# A minibinder at the surface of MutT

The starting design is an 85-residue minibinder that lays two helices against its target, the DNA mismatch repair protein MutT from the Terrabacteria group.

Target: MDTRVTGLLVEDGKVLLLDQDTDGPRRWSLPGGRVEEGEQLGDALVREMHEETGVEVEVGRLLYLCDHIVPEKNLHVVHITFEVRRLGGSLGEITEGLDSRPIRGVEFVKTGDLPHLGFSERFVQLIEDGFPGAGSYMGPKSAIGL

Starting design: SKQELLIPMVNSNVDYIREKAIKAAEKGDRELAEDVYYWPEELIEIALYDMEFAGITDEGFRSYILNYLENFRAEVQSILKDVLQ

Here is the predicted structure of the unmutated complex.
């Protein structure tokens, strides 16, 4: 079972996203990655945000948990998403050699445009509503359109 | 409208999945092909949840989306056939 942390960074009605190959059917994703052995969740998220986007962040409230199971591949991933705030850094300065999946781009996207990038209306509405019920287990990631 | 937002989401993911299926077939990439094989089913699940959440009750629209995605699933299976043999 793998644990992955992701960061929701919203500024001026825009969400920071990666254009990167993923393990699922959507091209664009929230920045984040695998929690390494001996690593706390917040530290993993700060590290991944810097590596993948060049942004230094402060970890805020827990927004949701979801998981994804593919029995045929013996795959079970827990996704844990936190709200993050920008402290500094250099947007787009991606650290070379992050993993085997190159990042094609790092962009702020208007929340209303997210469906055109493969995000569901449910996820858009959660962002726009400010995640009422933050910290909830929300079932399989498909249930929130991830 | 809620139906208007579902279509871009479906089309964006369909385009990405098809691109990856074609790439896997062209490169003979069995590992990628085994991953992509399951993605249309995941997209169907996402669409079902999203339609339920959005309160989309038009049975014609729901049937259209699901039939479209099932046909797409068959297309992906066909693209990946030789790599997965």
């Amino acid at each position: 079972m793998d644990t992955r942390v992701t960061g929701l960074l919203v500024e001026d009605g825009k969400v920071l996203l990666l254009d990167q190959d993923t393990d699922g059917p959507r091209r664009w994703s929230l920045p984040g990655g695998r929690v390494e052995e001996g690593e706390q969740l917040g530290d993993a998220l700060v590290r991944e945000m810097h590596e993948e986007t060049g942004v230094e962040v402060e970890v805020g409230r827990l927004l949701y948990l979801c998981d994804h199971i593919v029995p045929e591949k013996n795959l079970h991933v827990v996704h844990i998403t936190f709200e993050v705030r920008r402290l500094g850094g250099s947007l787009g300065e991606i650290t070379e050699g992050l993993d085997s999946r190159p990042i094609r781009g790092v962009e702020f996207v208007k929340t209303g445009d997210l469906p055109h990038l493969g995000f569901s209306e449910r996820f858009v509405q959660l962002i726009e509503d400010g995640f009422p019920g933050a910290g909830s287990y929300m079932g399989p990631k498909s249930a929130i359109g991830l | 409208s809620k139906q208007e937002l579902l279509i871009p989401m479906v089309n964006s993911n369909v385009d990405y999945i098809r691109e990856k299926a074609i790439k896997a077939a062209e490169k003979g990439d069995r590992e990628l092909a085994e991953d992509v094989y399951y993605w249309p089913e995941e997209l169907i699940e996402i669409a079902l949840y999203d339609m339920e959440f959005a309160g989309i009750t038009d049975e014609g629209f729901r049937s259209y989306i699901l039939n479209y995605l099932e046909n797409f699933r068959a297309e992906v299976q066909s693209i990946l056939k030789d790599v997965l043999q």

Helix 1 runs from the target's Pro115–Glu121 stretch to its Asp21–Arg27 loop. Helix 2 meets the same loop and also reaches target Lys73, Ser142 and Arg122. All structures and binding effects here are computed, not measured. Each trial mutates the incumbent, the best binder so far.

## The target's loop and its surroundings

With Trp39Phe and Ala54Leu, is binding tightened or loosened?

Prediction: Tightened, by the look of it. Phe39 still lies against target Asp23, Gly24 and Pro25, though it loses tryptophan's hydrogen bond to the Asp23 backbone. Leu54 reaches target Glu121, where alanine had no lasting contact. The added packing may help, but the two effects are not separated. Both mutations are carried forward.

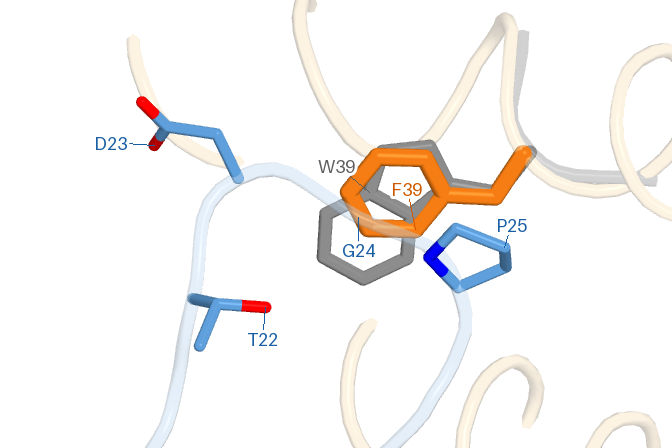
Trp39Phe beside target Asp23, Gly24 and Pro25, with the old side chain gray, the new one orange and target residues blue. These views use one predicted model apiece and draw its polar contacts as dashes; only those that persist from model to model count as bonds in the text.

Is the design a worse binder than the incumbent after Asn13Tyr and Ile46Tyr?

Prediction: Yes, it binds far worse. Tyr13 keeps the hydrogen bond to the target's Gly118 backbone and adds contacts with Pro25 and Arg26. Tyr46 spreads over target Lys141, Ser142 and Leu146. However, binder Asp50 loses its bond to the target's Glu121 backbone, so the bulky rings may disturb how the helices sit.

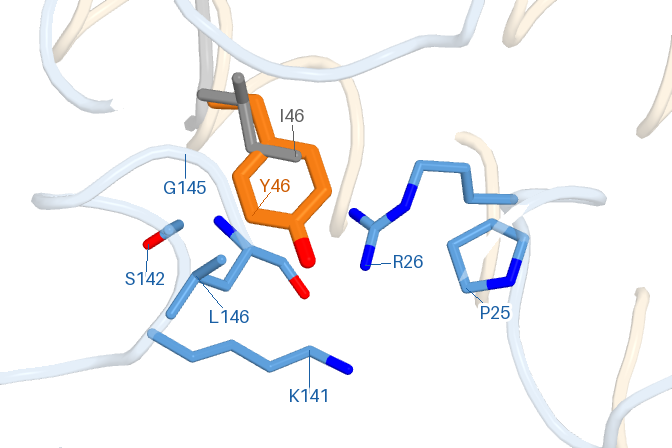
Ile46Tyr beside target Lys141, Ser142, Gly145 and Leu146.

How does the variant with Leu5Arg and Ile46His bind compared with the incumbent?

Prediction: It binds more weakly. Arg5 rests on target Glu121 as leucine did and adds a salt bridge. His46 only grazes target Ser142, whereas isoleucine fitted against Ser142 and Gly145. The new charge pair may not repay the lost nonpolar packing.

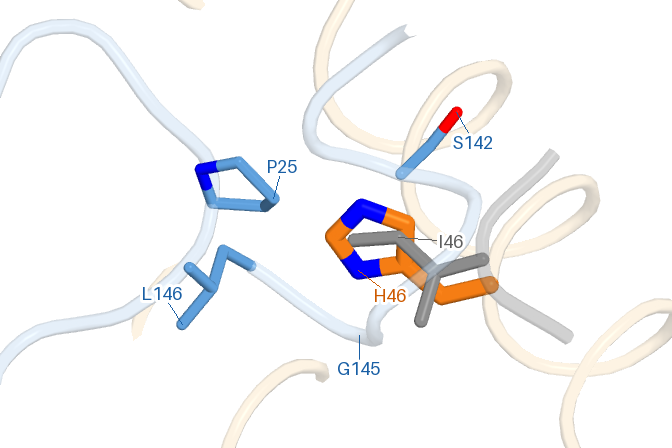
Ile46His beside target Ser142, Gly145 and Leu146.

Do Asn13Arg and Phe39Tyr tighten or loosen binding?

Prediction: They appear to loosen it. Arg13 adds a hydrogen bond to the target's Leu146 backbone, and Tyr39 one to its Asp23 backbone. But arginine replaces a neutral amide with a positive charge near target Arg26, and binder Tyr38 loses contact with target Val70 and Lys73. Repulsion and lost packing may outweigh the new bonds.

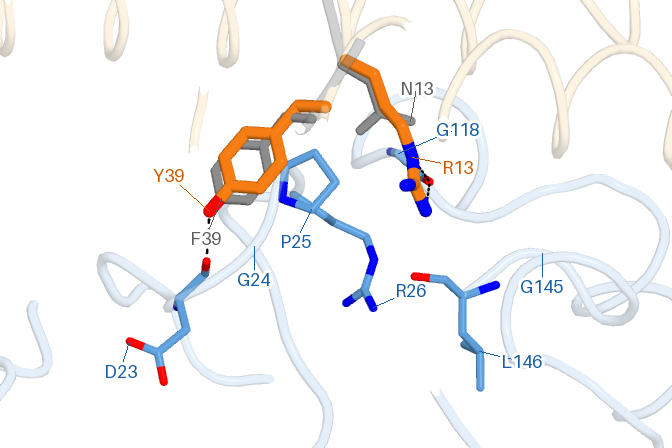
Asn13Arg and Phe39Tyr with target Asp23, Arg26, Gly118 and Leu146.

After Asn13Lys and Phe39Trp, is this a worse binder than the incumbent?

Prediction: Yes, it binds worse. Trp39 regains its bond to the target's Asp23 backbone. Lys13 bonds to the backbones of target Pro25 and Gly118, but it too brings positive charge near Arg26, a plausible penalty. Binder Glu42 also loses its hydrogen bond to target His68.

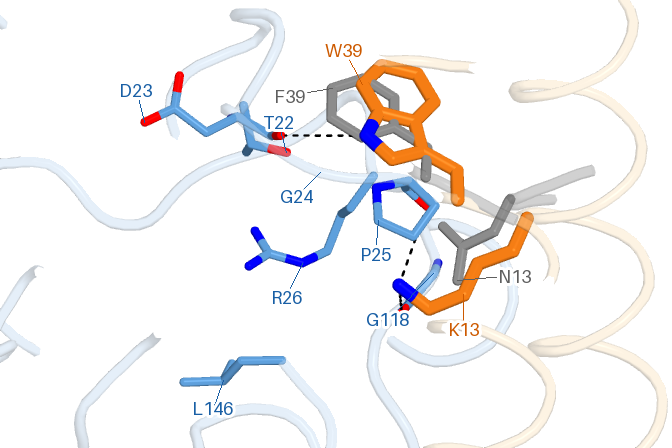
Asn13Lys and Phe39Trp with target Asp23, Pro25, Arg26 and Gly118.

## Aromatic contacts and backbone hydrogen bonds

How does binding with Tyr16His and Asp50Glu compare with the incumbent's?

Prediction: It is about the same. His16 preserves tyrosine's hydrogen bond to target Asp21 and its contacts with Arg26 and Arg27, but leaves Pro25. Glu50, like aspartate, bonds to the backbones of target Glu121 and Arg122, and its longer chain also leans on Glu121. Each seems to fill its predecessor's role, and the incumbent stays.

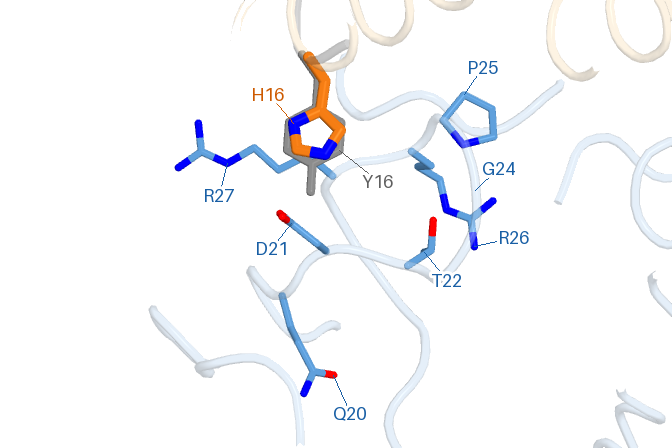
Tyr16His beside target Asp21, Pro25, Arg26 and Arg27.

With Tyr16Arg and Tyr49Val, is binding tightened or loosened?

Prediction: Loosened, it seems. Arg16 forms a salt bridge with target Asp21, but gives up the ring's contacts with Pro25 and Arg26 and approaches positively charged Arg104. Val49 keeps target Ala143 but loses Ser142, to which binder Glu45 also stops hydrogen bonding. Removing two broad rings probably costs more than the salt bridge returns.

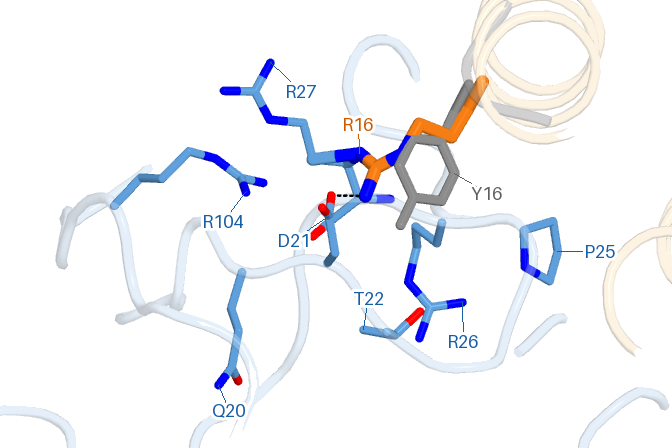
Tyr16Arg beside target Asp21, Arg27 and Arg104.

Do Tyr38Gln and Asp50Ala make a worse binder than the incumbent?

Prediction: Yes, a much worse one. Tyr38 covered target Val70, Glu72 and Lys73, while glutamine merely brushes Glu72. Ala50 has no carboxylate to accept hydrogen bonds from the target's Glu121 and Arg122 backbones. Binder Glu42 also parts from target His68. Either mutation could dominate the loss.

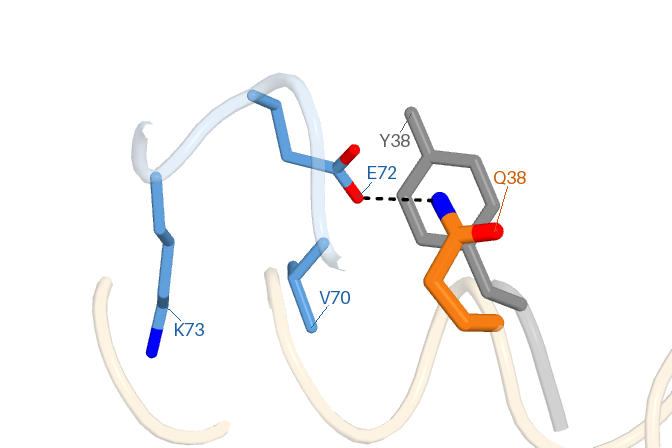
Tyr38Gln beside target Val70, Glu72 and Lys73.

How does the Phe39Tyr and Phe53Met variant bind relative to the incumbent?

Prediction: It binds more weakly. Tyr39 keeps the ring's loop contacts and adds a bond to the target's Thr22 backbone. Met53 touches only target Arg122, where phenylalanine also covered Glu121 and Gln125. That smaller footprint may matter, as may the hydrogen bonds lost from binder Tyr16 to target Asp21 and from binder Asp50 to target Glu121.

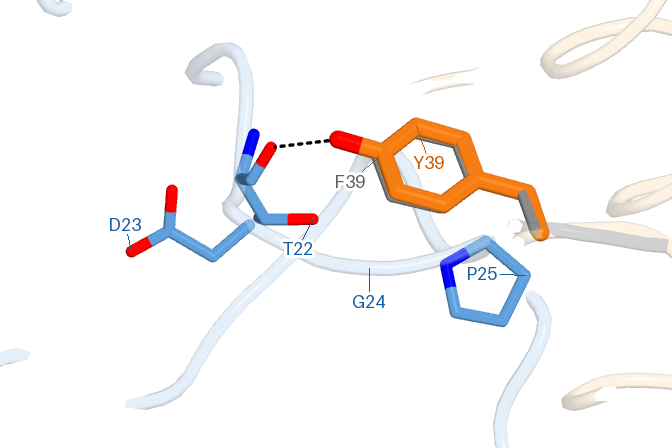
Phe39Tyr beside target Thr22, Asp23, Gly24 and Pro25.

With Asp35Asn and Asp50Glu, does binding tighten or loosen?

Prediction: It tightens, by the look of it. Asp35 had a salt bridge with target Lys73 but sat near negatively charged Asp23. Neutral Asn35 hydrogen bonds to target Lys73 and the Thr22 backbone, plausibly relieving that repulsion. Glu50 retains both backbone bonds and adds packing against target Glu121. Asp50Glu brought no gain alongside Tyr16His, which points toward Asn35 without proving its role. Both mutations join the incumbent.

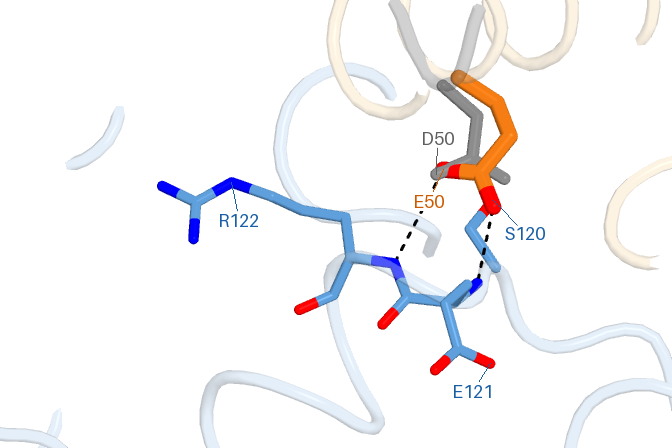
Asp50Glu beside target Ser120, Glu121 and Arg122.

Is the design a worse binder than the incumbent after Asn13Arg and Phe53Ser?

Prediction: Yes, it binds worse. Arg13 adds bonds to the backbones of target Gly145 and Leu146, but again sits near Arg26. Small Ser53 scarcely reaches target Arg122, vacating the surface that phenylalanine covered. Repulsion and lost packing could both contribute.

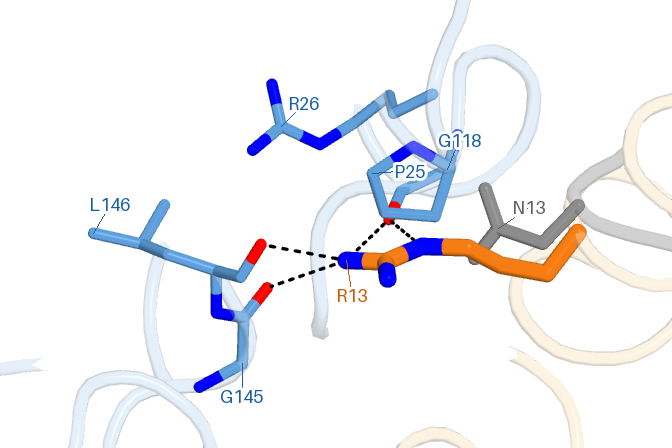
Asn13Arg beside target Arg26, Gly118, Gly145 and Leu146.

How does the variant with Tyr16Phe and Glu50Asn bind compared with the incumbent?

Prediction: It binds far more weakly. Phe16 stays on the loop but lacks the hydroxyl that bonded to target Asp21. Asn50 touches target Ser120 but loses both bonds to the Glu121 and Arg122 backbones. Together with the Asp50Ala variant, this suggests that the carboxylate matters, although neither trial changes it alone.

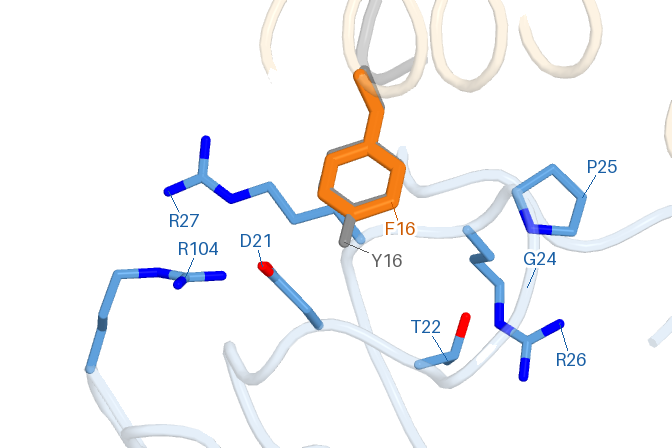
Tyr16Phe beside target Asp21, Pro25, Arg26 and Arg27.

## Along the face of helix 2

With Glu45Met and Phe53Tyr, is binding tightened or loosened?

Prediction: Seemingly neither. Met45 loses glutamate's hydrogen bond to target Ser142 and hardly contacts it. Tyr53 keeps a ring against target Glu121 and Arg122, though not Gln125. The Ser142 bond looks dispensable, unless tyrosine compensates for it. Neither mutation is kept.

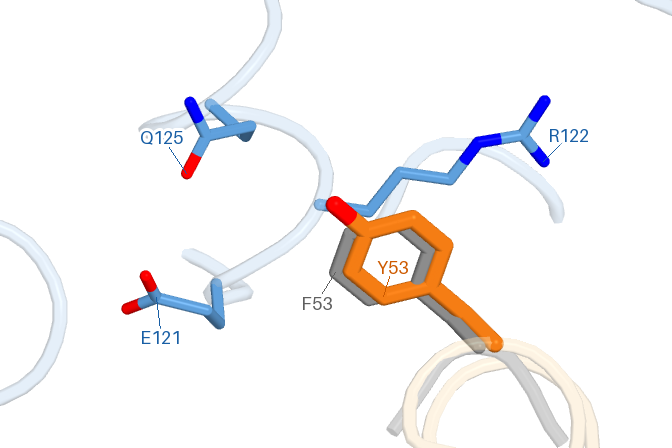
Phe53Tyr beside target Glu121, Arg122 and Gln125.

After Asn35Trp and Phe39Leu, is this a worse binder than the incumbent?

Prediction: Yes, it binds worse. Trp35 lies against target Asp23 and Lys73 and bonds to the Asp23 backbone, but forfeits asparagine's bonds to Thr22 and Lys73. Leu39 keeps target Gly24 and Pro25 while losing Asp23. A compact amide and a flat ring may suit these two positions better.

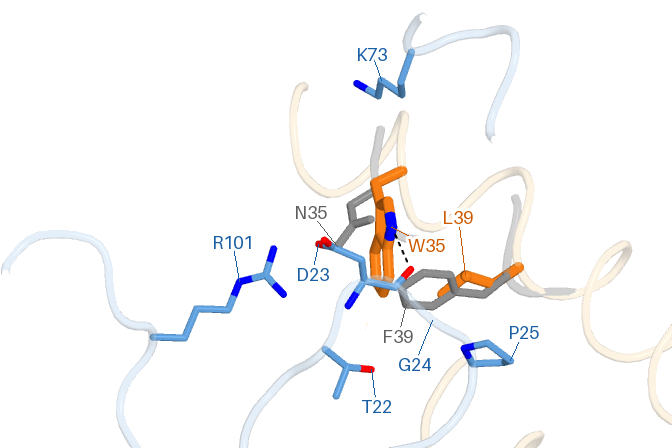
Asn35Trp and Phe39Leu with target Thr22, Asp23, Pro25 and Lys73.

How does binding with Glu42Lys and Tyr49Leu compare with the incumbent's?

Prediction: It is weaker. Lys42 still touches target Pro25, but the charge reversal removes a salt bridge with Lys73, and a hydrogen bond to His68 goes too. Leu49 meets only target Ser142, where tyrosine also covered Pro140 and Ala143. Both losses plausibly count.

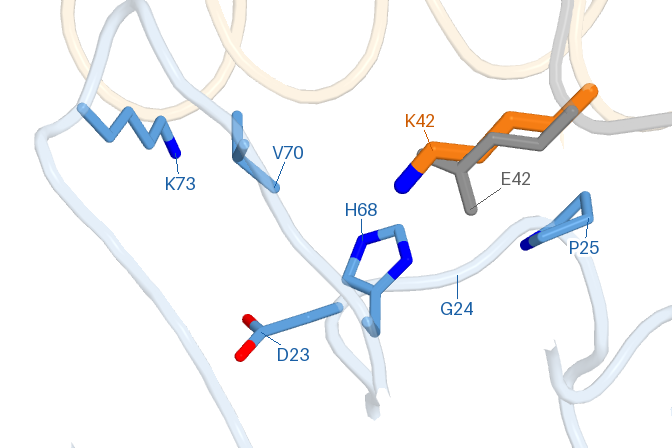
Glu42Lys beside target Pro25, His68 and Lys73.

Do Phe39Trp and Phe53Tyr tighten or loosen binding?

Prediction: Apparently neither. Both new rings preserve their predecessors' packing. Trp39 adds a bond to the target's Asp23 backbone, while binder Asn35 loses its backbone-mediated bonds with target Thr22 and Lys73, perhaps an even exchange. Tolerance of tryptophan here hints that Leu54 contributed to the first trial's gain. The incumbent stays.

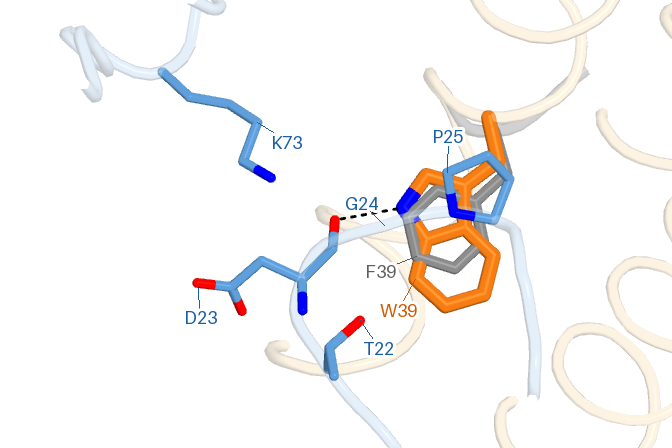
Phe39Trp beside target Thr22, Asp23, Pro25 and Lys73.

## The whole interface

The best design overall carries Asp35Asn, Trp39Phe, Asp50Glu and Ala54Leu, and is predicted to bind far better than the start, with a confidently modelled interface.

Final design: SKQELLIPMVNSNVDYIREKAIKAAEKGDRELAENVYYFPEELIEIALYEMEFLGITDEGFRSYILNYLENFRAEVQSILKDVLQ

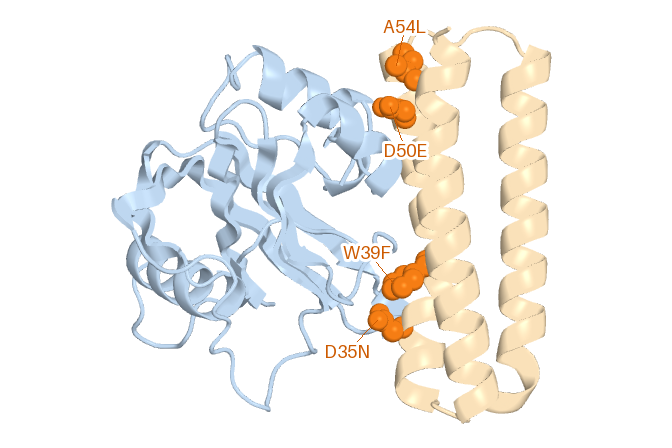
The final complex, with the target pale blue, the binder pale orange and the side chains that differ from the start as orange spheres.

Because mutations come in pairs, the preferences of single positions are inferences. The predictions favor a carboxylate at binder position 50, accepting hydrogen bonds from the backbone of target Glu121 and Arg122, with an aromatic ring at binder position 53 and leucine at 54 packing alongside. Facing the target's loop, they favor a binder with a hydrogen-bonding ring at 16, an aromatic residue at 39 and neutral asparagines at 13 and 35. They also favor keeping binder Tyr38 and Glu42 near target Lys73, and binder Ile46 and Tyr49 against target Ser142.

The predictions disfavor positive charge at binder positions 13, 16 and 42, near target Arg26, Arg104 and Lys73 respectively. They also discourage polar rings at binder position 46 and giving up the interface's aromatic side chains. Extra hydrogen bonds alone are a poor guide, since several variants gain them and are still predicted to bind more weakly.